User: The target is the bacterial plasmid maintenance system killer protein.

Target sequence: MIQSFADQTAADLFRERNTRAARRIPRDIWRVAQRKLKALDVAARLEDLAIPAGNRLEALKGVQGGRFSIRVNDRYRVTFRWELEHAYEVSVEDYR

Starting nanobody, numbered sequentially along the chain: QWQLVESGGGLVQAGGSLRLSCTASGRTFSNSLMGWYRQTAGNEREWVAFILGNGGSGYADSVKGRFTISRDNAKNTVYLQMNSLKPEDTAVYYCARIGSFRDGRPIADYWGQGTPVTVSS

A model of the two together, with the target as the first chain:
Amino acid sequence: MIQSFADQTAADLFRERNTRAARRIPRDIWRVAQRKLKALDVAARLEDLAIPAGNRLEALKGVQGGRFSIRVNDRYRVTFRWELEHAYEVSVEDYR
Amino acid sequence: QWQLVESGGGLVQAGGSLRLSCTASGRTFSNSLMGWYRQTAGNEREWVAFILGNGGSGYADSVKGRFTISRDNAKNTVYLQMNSLKPEDTAVYYCARIGSFRDGRPIADYWGQGTPVTVSS
Repeated sequence: MIQSFADQTAADLFRERNTRAARRIPRDIWRVAQRKLKALDVAARLEDLAIPAGNRLEALKGVQGGRFSIRVNDRYRVTFRWELEHAYEVSVEDYR
Repeated sequence: QWQLVESGGGLVQAGGSLRLSCTASGRTFSNSLMGWYRQTAGNEREWVAFILGNGGSGYADSVKGRFTISRDNAKNTVYLQMNSLKPEDTAVYYCARIGSFRDGRPIADYWGQGTPVTVSS
């Protein structure tokens, strides 16, 4: 379950609000991005996010371990920290 | 009930290679988050690597570039390929199911019996 967002853009997308922050992400990916955010919110375990395979659940390198991503498309990802049964610091990023 | 059985440990010279296997029995394996840990005498178990159900993986800095975790879901088996072994890699190696993360560290909730690895100089 999502417990926090890293930025207002991800929060507004998740809450389906059409704000300036949400519009930093191209409108044509909003439906897919919102679907991925909902999947993250309902996931009970990190391993649930490995299905479907198109999520391409991936562990991210970094100073702080425990960050993961699921794919939105070739350019955008939903990134998050997984702690126990929850997602924290959720973001929608251009991950190239 | 889950059982995890490690194999492939032994004695090897520094610079050598070993491949560990871990076979799971019991319920569904294919989506489980699995990992390897190791323990030296007098110390706590340390995380080595994890692997997601889809094959995505993560490594401790001490083994990155030398060890590779992989899985064969059809055989309910996880592997640890250990290359360029050093005497510091001497430990009992444990296969584990990872149930969660805490402070960025994988937390195991099920353990194998362990397979000893000795790397001689």

Expert: Every structure and binding outcome here is a computed prediction, not a measurement.

User: With serine 100 to proline, arginine 102 to glutamine and glycine 104 to serine, does the binder become less sticky toward the target?

Expert: Yes, it is predicted to be far less sticky. In the starting binder's CDR3 loop, Ser100 rests against target Leu84, while Arg102 and Gly104 skim the surface around target Glu83. The mutant has no reliable placement on the target. Proline may distort the loop, but its effect cannot be separated from the others.

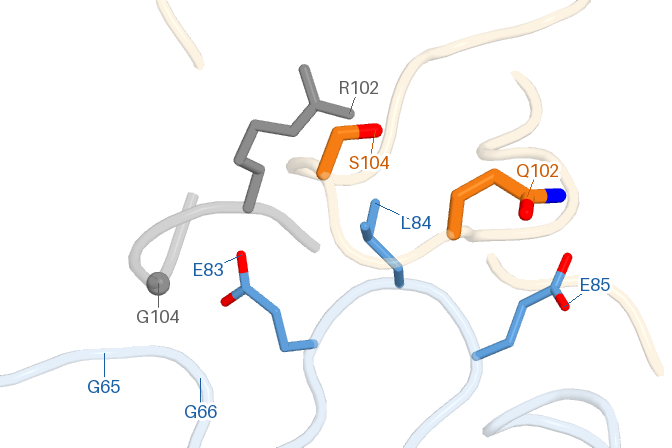
Glycine 104 to serine and arginine 102 to glutamine, overlaid on the earlier pose near target Gly66, Glu83 and Leu84, with old side chains gray, new ones orange and target residues blue. In every panel, a dashed line is a polar contact in that particular model; some don't hold up in repeat predictions, and the text doesn't count them.

User: Can a mutant with asparagine 31 to threonine, serine 100 to methionine and arginine 102 to histidine out-bind the starting design?

Expert: No, its predicted binding falls far short. Binder Asn31, in CDR1, originally meets target Ile51, while Ser100 and Arg102 lie by target Leu84. With both patches altered, no convincing complex forms in the model, and no single mutation can be blamed.

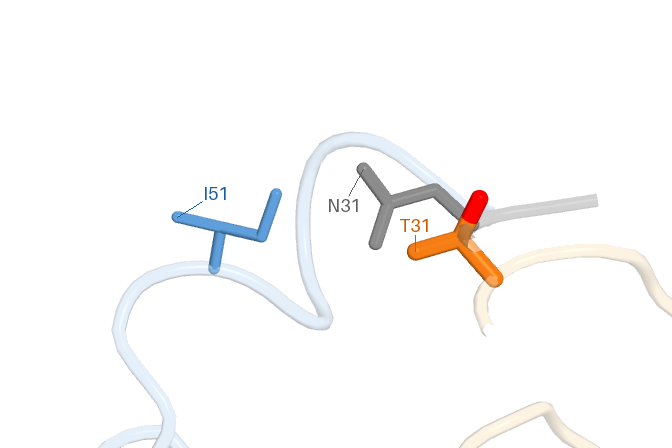
Asparagine 31 to threonine, beside target Ile51.

User: Should leucine 52 to valine be avoided?

Expert: Yes, predicted binding drops. Leu52, in the binder's CDR2, lies against target Leu57 and Glu58. Valine is also hydrophobic but shorter, so it may not reach that loop, although the mutant's placement is too uncertain to confirm this.

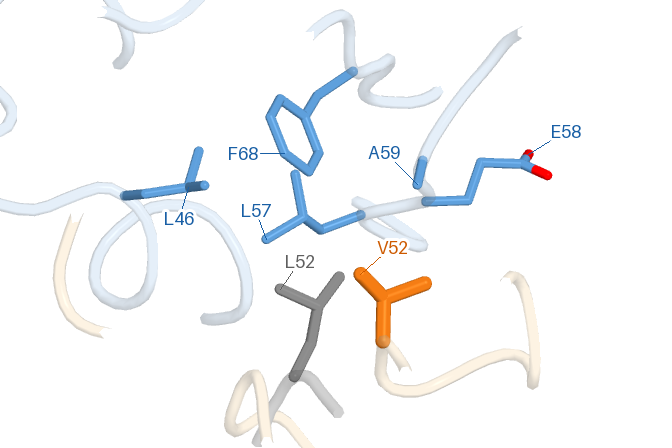
Leucine 52 to valine, near target Leu57, Glu58 and Phe68.

User: Does the binder lose stickiness with phenylalanine 50 to tyrosine, phenylalanine 101 to arginine and glycine 104 to glutamine?

Expert: Yes, the predicted loss is large. Binder Phe50 originally contacts target Ala59, Gly104 makes only glancing contact, and Phe101 nestles against target Leu46 and Phe68. Putting a charged arginine into that greasy patch is a plausible cause, but the mutations come together and their new contacts are unresolved.

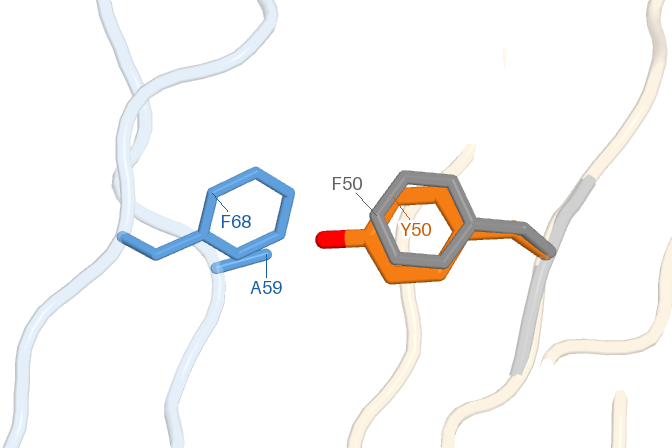
Phenylalanine 50 to tyrosine, overlaid on the earlier pose beside target Ala59 and Phe68.

User: Can the leucine 33 to phenylalanine mutant out-bind the best design so far?

Expert: No, it is predicted to fall short. The backbone of binder Leu33 hydrogen-bonds to target Glu47, whereas the mutant settles into no clear position. That bond needs no particular side chain, so the trouble may be a rigid ring crowding its surroundings.

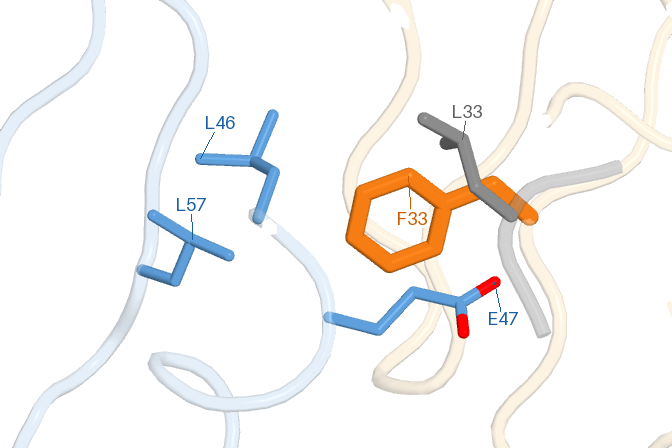
Leucine 33 to phenylalanine, near target Leu46, Glu47 and Leu57.

User: Should asparagine 31 to aspartate be avoided?

Expert: Yes, modelled binding drops sharply. Binder Asn31 sits against target Ile51, and with aspartate the complex becomes uncertain. The two side chains are similar in shape, which suggests that the cost comes from placing a charge against a hydrophobic residue.

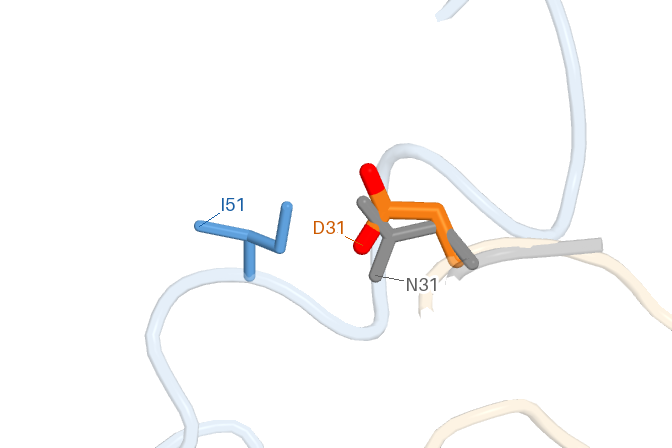
Asparagine 31 to aspartate, beside target Ile51.

User: With asparagine 54 to serine, glycine 58 to asparagine and aspartate 103 to glycine, is the binder less sticky?

Expert: Yes, far less sticky in the prediction. Beforehand, binder Asn54 hydrogen-bonds to the backbone of target Leu57, binder Gly58 has no lasting contact, and binder Asp103 bonds through its backbone to target Glu83. The mutant cannot be placed reliably. Glycine might loosen CDR3, but this combination does not isolate a cause.

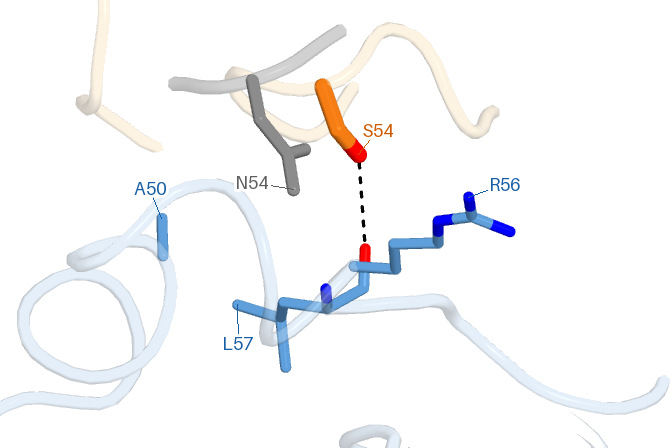
Asparagine 54 to serine, near target Ala50, Arg56 and Leu57.

User: Can phenylalanine 101 to glutamine beat the best design so far?

Expert: No, its computed binding falls far short. Binder Phe101 covers target Leu46 and Phe68 and makes a backbone-to-backbone hydrogen bond with target Leu84. Glutamine could in principle keep that bond, yet no dependable complex emerges, so the hydrophobic ring appears to be an anchor.

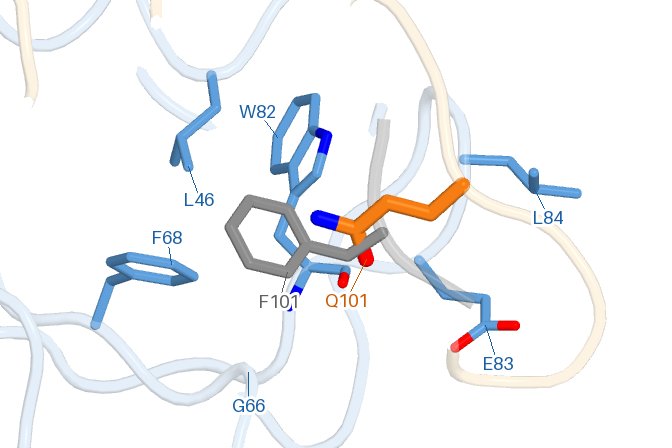
Phenylalanine 101 to glutamine, overlaid on the earlier pose among target Leu46, Phe68, Trp82 and Leu84.

User: Should asparagine 54 to glutamine be avoided?

Expert: Not necessarily; it is predicted to be neutral. The longer binder Gln54 only brushes target Leu57, giving up asparagine's hydrogen bond to that backbone. The bond therefore seems to contribute little. With no gain, Asn54 stays.

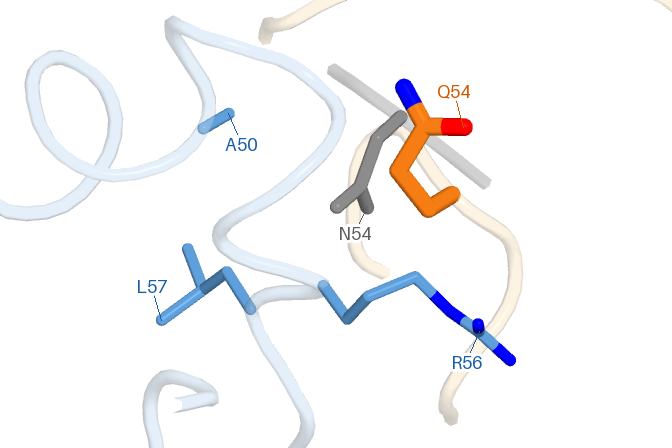
Asparagine 54 to glutamine, near target Ala50, Arg56 and Leu57.

User: Does asparagine 31 to lysine make the binder less sticky?

Expert: Yes, it is expected to be less sticky. The contact with target Ile51 gives way to an uncertain arrangement. Lysine costs less than aspartate does, but the two results suggest that this spot dislikes charge of either sign.

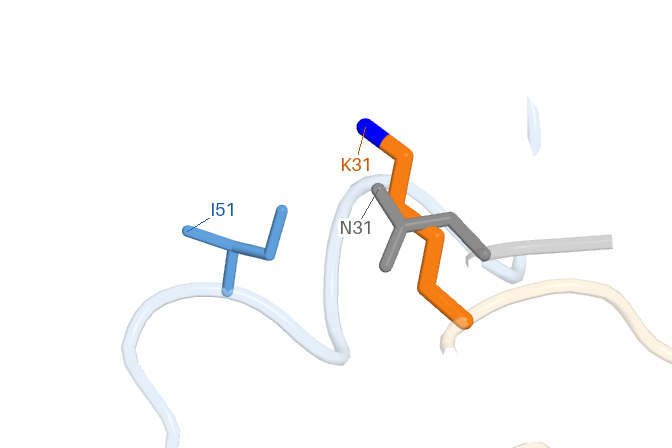
Asparagine 31 to lysine, beside target Ile51.

User: Can the asparagine 31 to glycine mutant out-bind the best design so far?

Expert: No, the prediction is a tie. Binder Gly31 loses the contact with target Ile51 and just grazes target Glu47. Having no side chain here is apparently easier to tolerate than having a charged one.

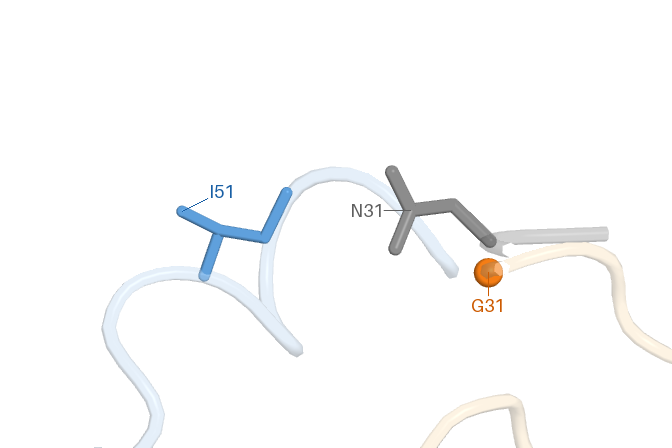
Asparagine 31 to glycine, beside target Ile51.

User: Should the combination of serine 32 to glycine, serine 57 to threonine and serine 100 to arginine be avoided?

Expert: Yes, predicted binding drops steeply. Binder Ser32 and Ser57 lightly touch target Glu47 and Ala59, respectively, while Ser100 fits against target Leu84. The mutant has no trustworthy bound position. Arginine may be too bulky there, though position 100 has not been changed alone.

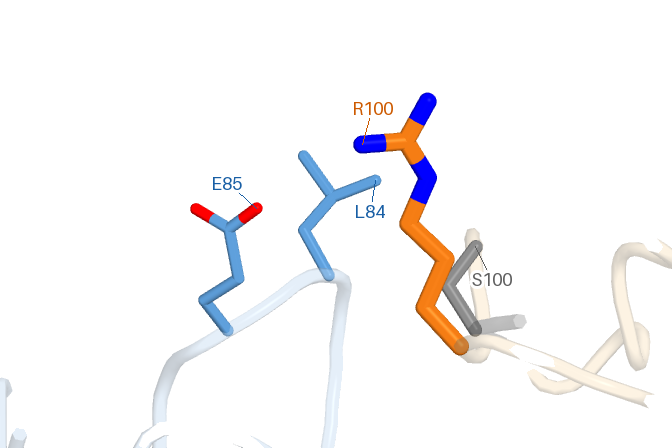
Serine 100 to arginine, near target Leu84 and Glu85.

User: With asparagine 31 to valine, does the binder become less sticky?

Expert: No, it is modelled as about equally sticky. Binder Val31 keeps the contact with target Ile51, as suits a small nonpolar residue, while binder Leu33 loses its backbone bond to target Glu47. The starting design remains the best design so far.

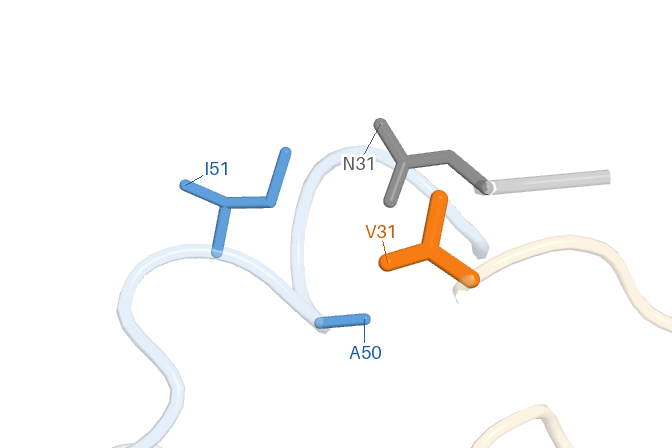
Asparagine 31 to valine, near target Ala50 and Ile51.

User: Can a mutant with leucine 33 to phenylalanine, phenylalanine 50 to serine and asparagine 54 to leucine out-bind it?

Expert: No, it is predicted to fall far short. The original residues contact target Glu47, Ala59 and Leu57, respectively, and the mutant's interface is unresolved. Phenylalanine at binder position 33 is already unfavorable alone, and removing the ring at position 50 may add to the damage.

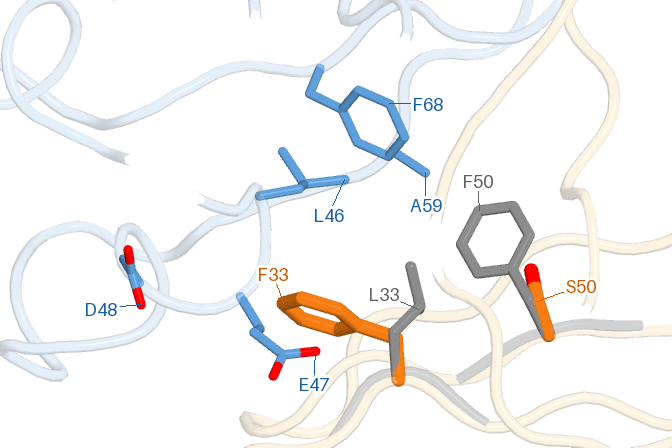
Leucine 33 to phenylalanine and phenylalanine 50 to serine, overlaid on the earlier pose near target Leu46, Glu47, Ala59 and Phe68.

User: Should glycine 56 to serine be avoided?

Expert: No, it boosts predicted binding. Gly56, in the binder's CDR2, has no persistent contact, but serine brings a small hydroxyl group and hydrogen-bonds to the backbone of target Ala59. Binder Leu52 also reaches target Phe68, and binder Arg102 settles against target Leu84. These gains seem to outweigh losing the backbone bond from binder Leu33 to target Glu47. Ser56 is carried forward.

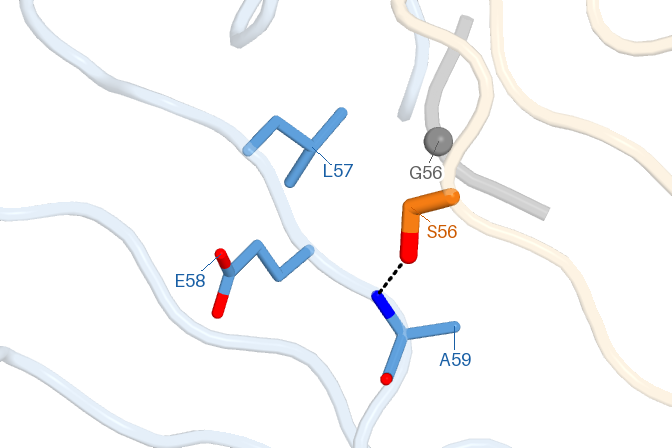
Glycine 56 to serine, near target Leu57, Glu58 and Ala59.

User: With glycine 99 to serine added, does the binder become less sticky?

Expert: No, it is predicted to become much stickier. Direct contacts do not explain this: binder Gly99 only brushes target Arg45, and Ser99 has no steady partner on the target. Elsewhere, binder Leu33 now lies against target Leu46 and Glu47. Serine is less flexible than glycine, so it may help hold CDR3 in a suitable shape. The best design so far now has both Ser56 and Ser99.

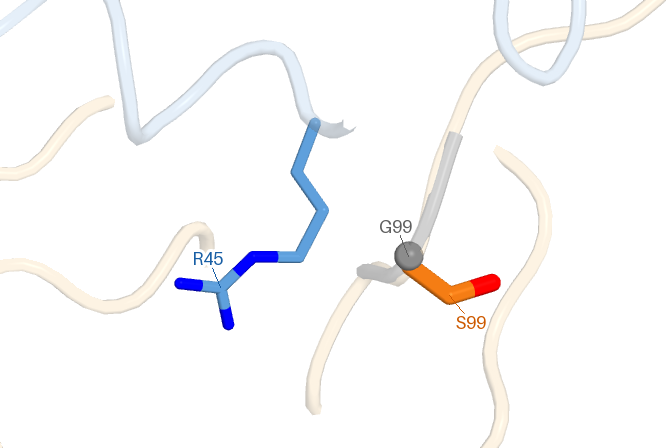
Glycine 99 to serine, near target Arg45.

User: Can a mutant adding leucine 33 to isoleucine, glycine 58 to asparagine and aspartate 103 to asparagine out-bind that design?

Expert: Yes, it is predicted to, and all three mutations are kept. Binder Ile33 preserves the contacts with target Leu46 and Glu47. Binder Asn58 hydrogen-bonds to the backbone of target Leu60, where glycine offers no stable contact. Binder Asn103 retains the backbone bond to target Glu83 while removing a negative charge beside it, which probably eases repulsion. Binder Leu52, however, loses contact with target Phe68.

None of the three can take the credit alone. Asn58 also appears in the much poorer mutant with Ser54 and Gly103, so a combination's outcome says little about each member.

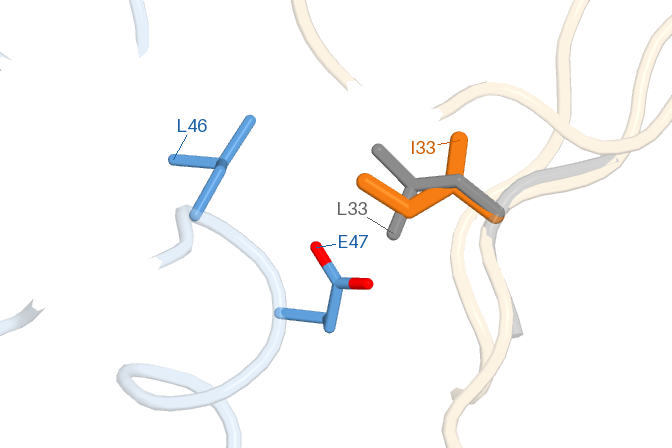
Leucine 33 to isoleucine, beside target Leu46 and Glu47.

User: Which design is best overall?

Expert: The one carrying Ile33, Ser56, Asn58, Ser99 and Asn103. It has a confidently modelled interface and is predicted to bind far better than the start.

Final sequence: QWQLVESGGGLVQAGGSLRLSCTASGRTFSNSIMGWYRQTAGNEREWVAFILGNGSSNYADSVKGRFTISRDNAKNTVYLQMNSLKPEDTAVYYCARISSFRNGRPIADYWGQGTPVTVSS

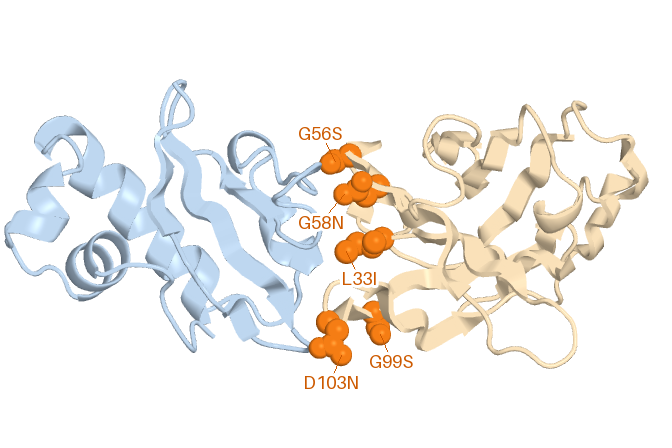
The whole final complex, with the target pale blue, the binder pale orange and side chains that differ from the start as orange spheres.

User: What does this target want from a binder?

Expert: The predictions favor a hydrophobic center. The binder's Phe101 covers target Leu46 and Phe68, its Phe50 meets target Ala59 and Phe68, and its Leu52 reaches target Leu57 and Glu58. An aliphatic side chain at binder position 33 suits target Leu46 and Glu47.

Around that center, they favor small, neutral polar residues. In CDR2, Asn54, Ser56 and Asn58 hydrogen-bond to the target backbone at Leu57, Ala59 and Leu60, though position 54 also accepts glutamine. In CDR3, serine is strongly preferred to glycine at 99, Ser100 bonds to target Trp82 and the Leu84 backbone, Arg102 lies along target Glu83 and Leu84, and uncharged Asn103 sits by target Glu83.

On the binder, the predictions argue against charge at 31, phenylalanine at 33, a shorter side chain at 52 and a polar replacement for Phe101. Proline or bulky residues at 100 also look risky, though that evidence comes only from combined mutations.